Designing a nanobody against a PTS EIIA type-4 protein

The target is a PTS EIIA type-4 domain-containing protein from Enterobacteriaceae.

Target sequence: MEIMTNLLIVSHGNFASTLLETSEMFIGKSEIVKAINYMPEESPDLLYQKIEEAIKGNSNPDGVIIFCDMKGGSPANVAMKLASNNKNIKIVTGVNIPVIVEAITLAEDENVDELIQSLSKIIPNSVEII

Starting nanobody, numbered sequentially along the chain: QVQLVESGGGLVQAGGSLRLSCAASGSIDFILLSGWYRQAPGKQRELVATIVALGTIKYADSVKGRFTISRDNAKNTVYLQMNSLKPEDTAVYYCRHRFSSGGRRFDYWGQGTQVTVSS

Folding the sequences together gives this model.
Amino acid sequence: MEIMTNLLIVSHGNFASTLLETSEMFIGKSEIVKAINYMPEESPDLLYQKIEEAIKGNSNPDGVIIFCDMKGGSPANVAMKLASNNKNIKIVTGVNIPVIVEAITLAEDENVDELIQSLSKIIPNSVEII
Amino acid sequence: QVQLVESGGGLVQAGGSLRLSCAASGSIDFILLSGWYRQAPGKQRELVATIVALGTIKYADSVKGRFTISRDNAKNTVYLQMNSLKPEDTAVYYCRHRFSSGGRRFDYWGQGTQVTVSS
């Protein structure tokens, strides 16, 4: 299977791994996405290294989308620092289950630029008041 | 297991309309993506339209404004309304469903239905 994009979820605490596990209940297991948890005792420098290593660990890194829990937190700030040195890194904050499910689904057929365009249409409707 | 049943193709004059349908039957937990693709003689299969689980739709540029994809989730059925048909739309049209069942992901294609647009 050709991998068009790489997806990474980074969060305070266990949110990233739990979000991925729950999303896999809808879509089945997927190898195109990894989760990185940022625990209270860890430093931002260690988080930077973990993200950098996860990106380099992909066999065909044509680009990556880093999904973060919250804008202004260390996961997002570290991701932005990485992205400042690499135009192929895109960042999405405030991630939720619908966004991750759709991103994994579309990533098999879309490159990073196409996927970001698709997500821009998905994200505004991923949370609704009914 | 899962079976895809396509219908709605045929011969139509340019400017006319057709509606394709594709029902998925069997044990499906969650439909991730449904869509329509087409293949004209001597050409590669190309995307026509897709709809993902949340309802976001993608169209090929060549059909925007003329074709409309829709779905009925209760029947696991996807439709393609084709209006203002042109001879260039002549092709075999294939439906596609990507879905999960029993914790596994599947990507199924229909057998294809011929659409022929005469001038």

Every structure and binding outcome described here is a computational prediction, not a measurement.

1. What does F30V/K58L/R98Y do to the starting nanobody? Result: predicted binding is far weaker, and the starting design remains the incumbent. Binder Phe30 originally rests against target Phe26, while Lys58 and Arg98 form salt bridges with the target's acidic run of Glu108, Asp109 and Glu110. The mutant cannot be placed reliably. Losing both positive charges is a plausible cause, though no change is tested alone.

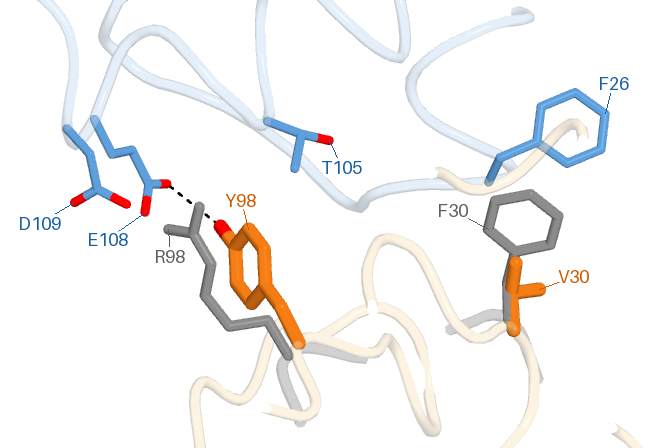
R98Y and F30V near target Phe26, Thr105, Glu108 and Asp109, with old side chains gray, new ones orange and target residues blue. Only one of the repeated predictions is pictured each time, with dashes for its possible hydrogen bonds; the description keeps to bonds found in a majority of the models.

2. How does F30Y/R98K fare? Result: the modelled interface improves, making this the incumbent. Binder Lys98 keeps arginine's salt bridges to target Glu108 and Asp109 and its hydrogen bond to the Thr105 backbone. Binder Tyr30 only grazes target Phe26, so the contacts do not explain the gain.

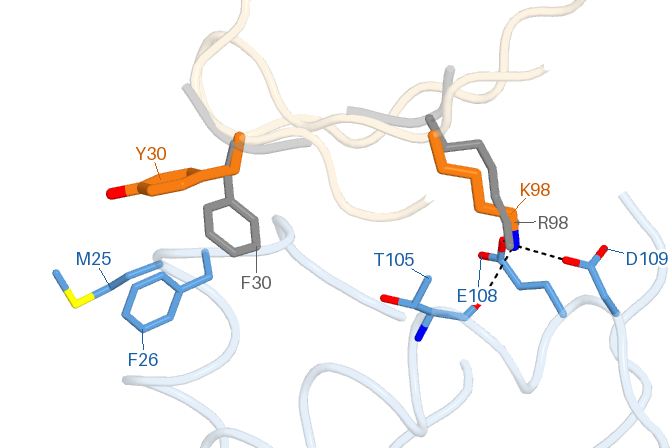
R98K and F30Y with target Phe26, Thr105, Glu108 and Asp109.

3. What happens with L33I? Result: a large predicted loss. Both isomers sit against target Thr105, but binder Ser100 loses contact with target Ile27. Isoleucine branches closer to the backbone and may nudge the neighboring loops, although the contacts say little about why the cost is so high.

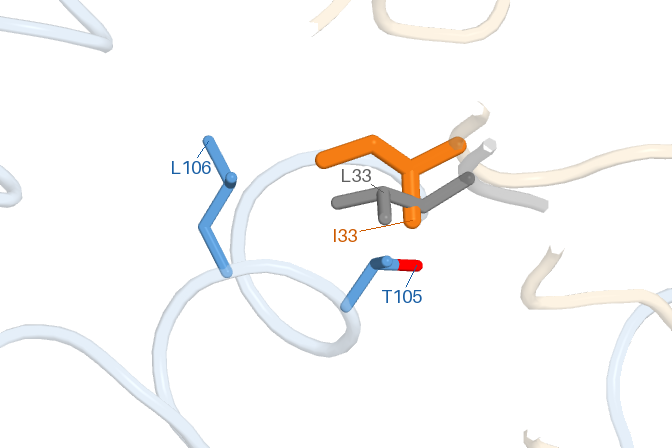
L33I beside target Thr105 and Leu106.

4. What about R96P/R105M, both in CDR3, the third binding loop? Result: the pair is computed to be highly unfavorable. In the incumbent, Arg96 pairs with target Asp109 and Arg105 with target Glu108. Neither replacement can form a salt bridge, proline may also distort the backbone, and no dependable binding position emerges.

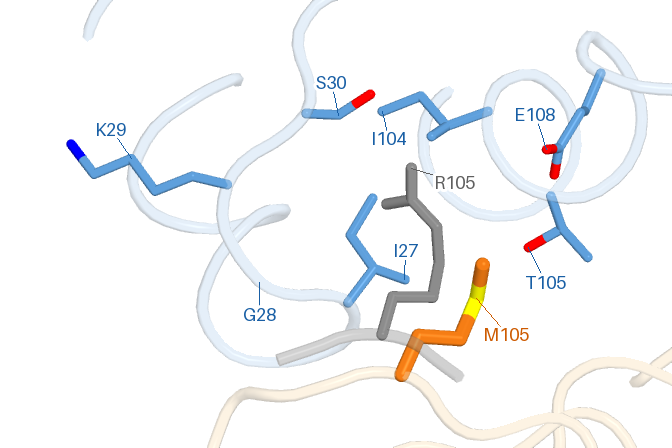
R105M near target Ile27, Gly28, Lys29 and Glu108.

5. How does L32Y affect binding? Result: the mutant is much less likely to bind, by the model. Binder Tyr32 keeps leucine's contact with target Ile27 and also reaches Thr105. However, binder Arg96 and Lys98 both lose their salt bridges to target Asp109, and Lys98 loses its hydrogen bond too. The larger ring probably crowds them out of position.

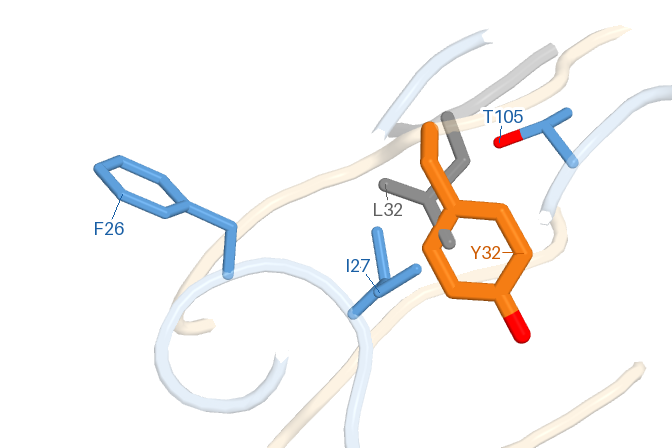
L32Y with target Phe26, Ile27 and Thr105.

6. What does V52Y do in CDR2? Result: the modelled interface deteriorates sharply. Binder Val52 lies against target Glu102 and Leu106, and tyrosine adds contact with Thr105 and a hydrogen bond to Asp109. But the nanobody shifts. Despite other new contacts, its Leu33, Thr56 and Arg96 part from target Thr105, Ile122 and Asp109, respectively, suggesting that the ring fits only at its neighbors' expense.

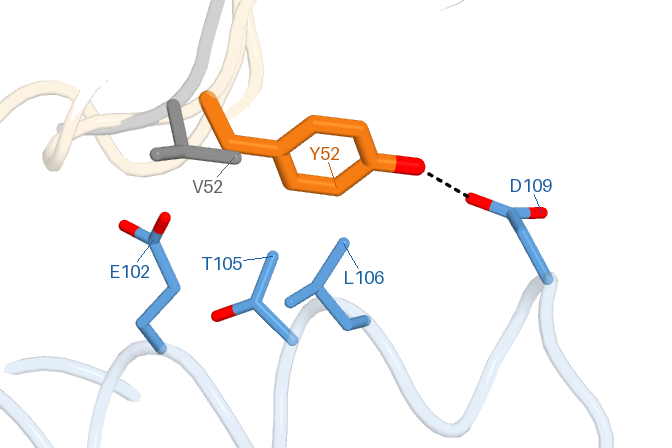
V52Y among target Glu102, Thr105, Leu106 and Asp109.

7. What comes of R105H? Result: far weaker predicted binding. Histidine is shorter than arginine and mostly uncharged at neutral pH, so it probably cannot maintain the salt bridge to target Glu108. The model finds no convincing arrangement for the complex.

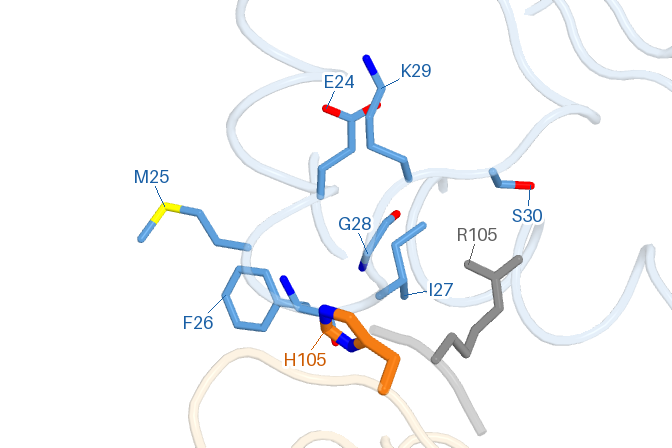
R105H beside the target stretch from Glu24 to Ser30.

8. Does G103D make a difference? Result: predicted binding is essentially unchanged, and the incumbent keeps glycine. Either residue at this CDR3 position only brushes target Gly28 and Lys29, so the added carboxylate seems to find no useful partner.

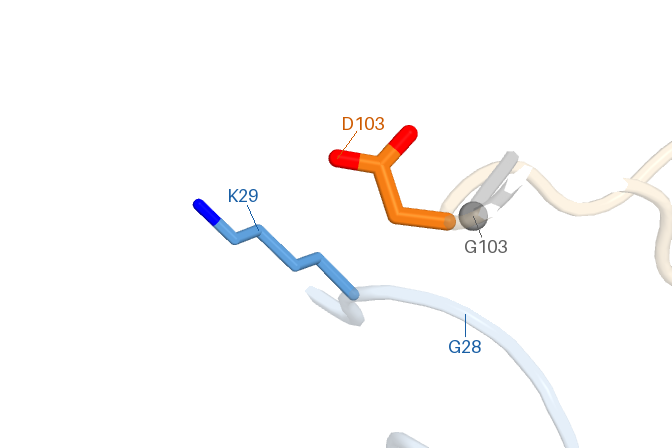
G103D next to target Gly28 and Lys29.

9. How does the model respond to L54F? Result: a predicted gain, and a new incumbent. Binder Phe54 retains leucine's contacts with target Pro98 and Glu102, including the hydrogen bond from its own backbone to Glu102, and now reaches Val101. The broader ring likely covers more of this helix's nonpolar surface.

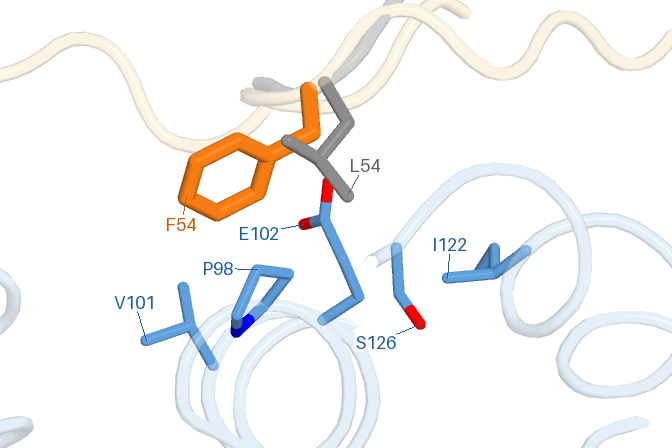
L54F with target Pro98, Val101, Glu102 and Ile122.

10. Where does R105Q leave the design? Result: it is far less likely to bind, by the model. The incumbent's Arg105 lies along target Ile27 and Gly28, hydrogen-bonds to the Ile27 backbone and pairs with Glu108. With glutamine, the nanobody's placement becomes uncertain. An amide can still donate hydrogen bonds, which suggests that arginine's charge and reach are what is missing.

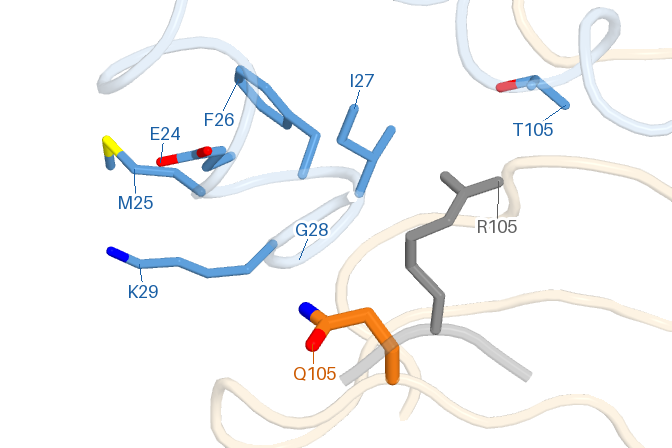
R105Q near target Phe26, Ile27, Gly28 and Thr105.

11. What is the effect of A53L? Result: the change is computed to be favorable and joins the incumbent. The binder's backbone here hydrogen-bonds to target Glu102 both before and after. Leucine offers more nonpolar surface, but no new contact accounts for the improvement.

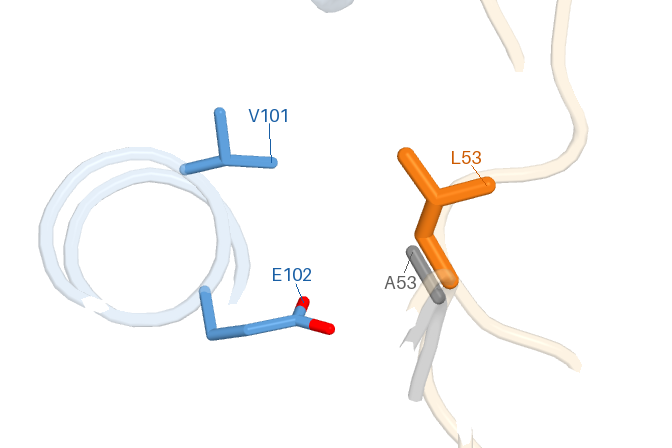
A53L beside target Val101 and Glu102.

12. How does F54N/K58I compare? Result: predicted binding is weaker. Binder Asn54 keeps the backbone hydrogen bond but gives up the ring's packing against target Pro98, Val101 and Glu102. Binder Ile58 trades the salt bridge to target Glu110 for contact with Ser118 and Lys121. New hydrogen bonds elsewhere apparently fail to compensate, and either change could be responsible.

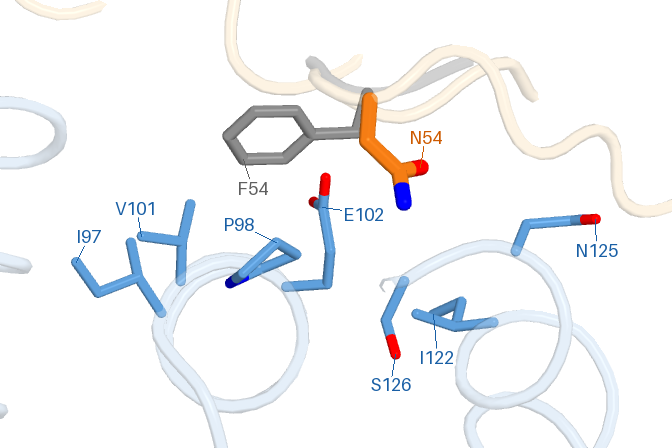
F54N among target Ile97, Pro98, Val101 and Glu102.

13. What follows from V52W? Result: the modelled interface deteriorates greatly. In this incumbent Val52 touches target Glu102, whereas tryptophan also reaches Leu106, Ser118 and Ile122. Elsewhere, binder Arg105 loses contact with target Gly28. That hardly explains so large a loss, but together with V52Y it suggests that bulky aromatics fit poorly here.

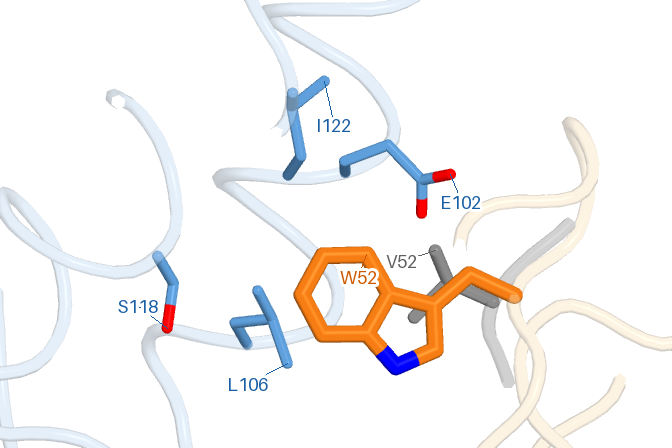
V52W with target Glu102, Leu106, Ser118 and Ile122.

14. What does V52L/T56S/S100T bring? Result: predicted binding is stronger, and all three changes enter the incumbent. Binder Leu52 spans target Glu102 and Leu106, while binder Ser56 exchanges contact with target Ile122 for a hydrogen bond to Glu102. Binder Thr100 stays against target Ile27 but drops the hydrogen bond to the Phe26 backbone. Nearby, binder Leu53 meets target Phe26, binder Phe54 reaches target Ile97, and the binder's Gly55 backbone bonds to target Glu102. CDR2 seems to settle more snugly, though no single change can take the credit.

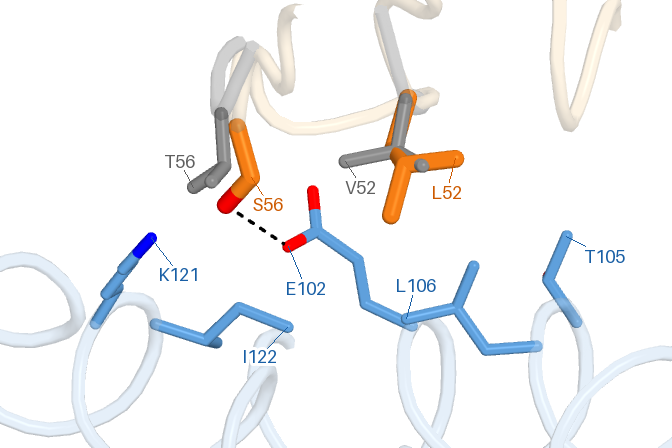
V52L and T56S near target Glu102, Leu106 and Ile122.

15. How does L33D/L53F/S56H turn out? Result: a predicted loss. Binder Asp33 still touches target Thr105 but puts a negative charge near Asp109. Binder Phe53 adds contact with target Val101 and a backbone hydrogen bond to Glu102. Binder His56 leans on target Lys121 and Ile122, while the hydrogen bonds from binder positions 55 and 56 to Glu102 disappear. Repulsion and lost bonds may together outweigh the additions.

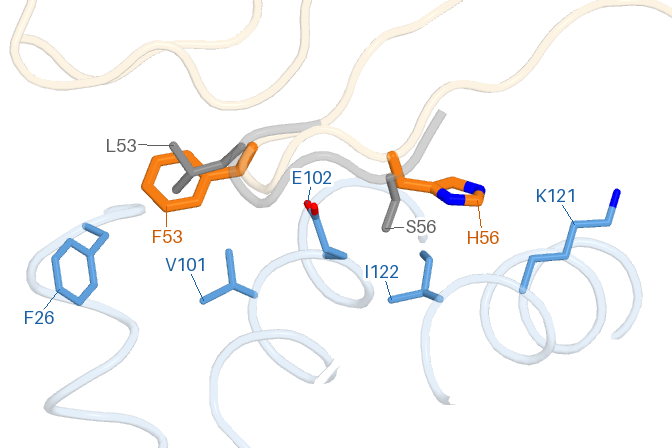
L53F and S56H with target Phe26, Val101, Glu102, Lys121 and Ile122.

16. Does L53I alter the picture? Result: the change is computed to be about neutral, so the incumbent retains leucine. Both isomers rest against target Phe26, a contact that seems indifferent to where the side chain branches.

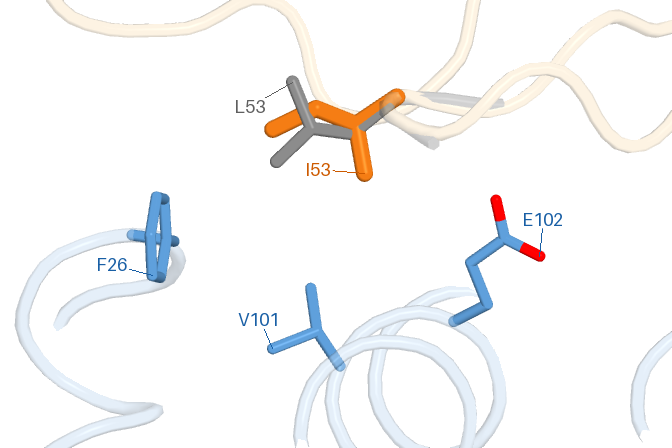
L53I beside target Phe26, Val101 and Glu102.

17. And S56T, which restores the original residue? Result: predicted binding holds about level, and serine stays. Binder Thr56 keeps the hydrogen bond to target Glu102 and adds contact with Ile122. Its extra methyl group appears to matter little.

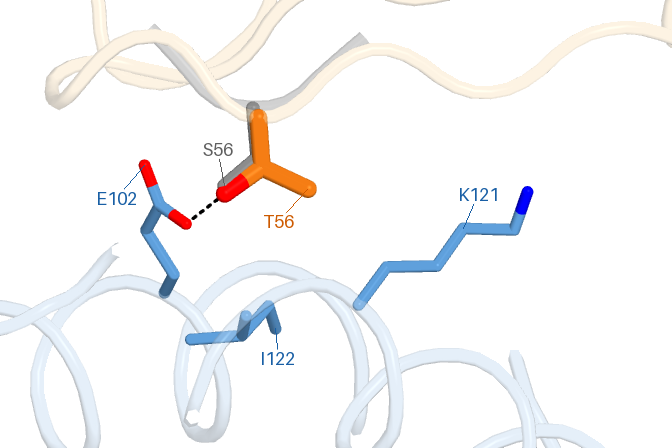
S56T with target Glu102, Lys121 and Ile122.

The best design overall is mutant 14, carrying F30Y/V52L/A53L/L54F/T56S/R98K/S100T. Its predicted binding is far stronger than the starting nanobody's, and its interface is modelled with confidence.

Final sequence: QVQLVESGGGLVQAGGSLRLSCAASGSIDYILLSGWYRQAPGKQRELVATILLFGSIKYADSVKGRFTISRDNAKNTVYLQMNSLKPEDTAVYYCRHKFTSGGRRFDYWGQGTQVTVSS

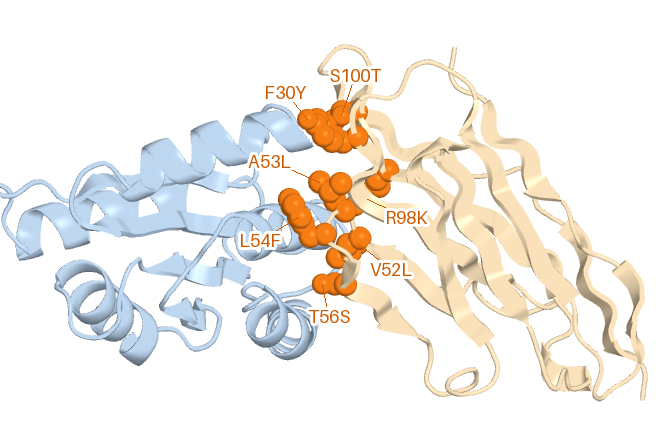
The whole final complex, with the target pale blue, the binder pale orange and side chains that differ from the start as orange spheres.

For this target, the predictions favor positive charges facing its acidic loop: binder Arg105 at target Glu108, Arg96 at Asp109, Lys98 at both, and Lys58 at Glu110. The evidence is clearest for Arg105, where both single replacements bring large predicted losses.

They also favor fitted nonpolar packing. Binder Phe54 covers target Ile97, Pro98 and Val101, and binder Leu52 and Leu33 meet target Leu106 and Thr105, respectively. Target Phe26 takes an aromatic at binder position 30 and leucine or isoleucine at 53, while target Ile27 takes binder Leu32 and Thr100. Target Glu102 accepts hydrogen bonds from the CDR2 backbone and from serine or threonine at binder position 56.

By the model, a binder should avoid large aromatics at 32 and 52, isoleucine at 33, and probably negative charge near target Asp109. Extra contacts alone do not promise a predicted gain, especially when they displace existing salt bridges.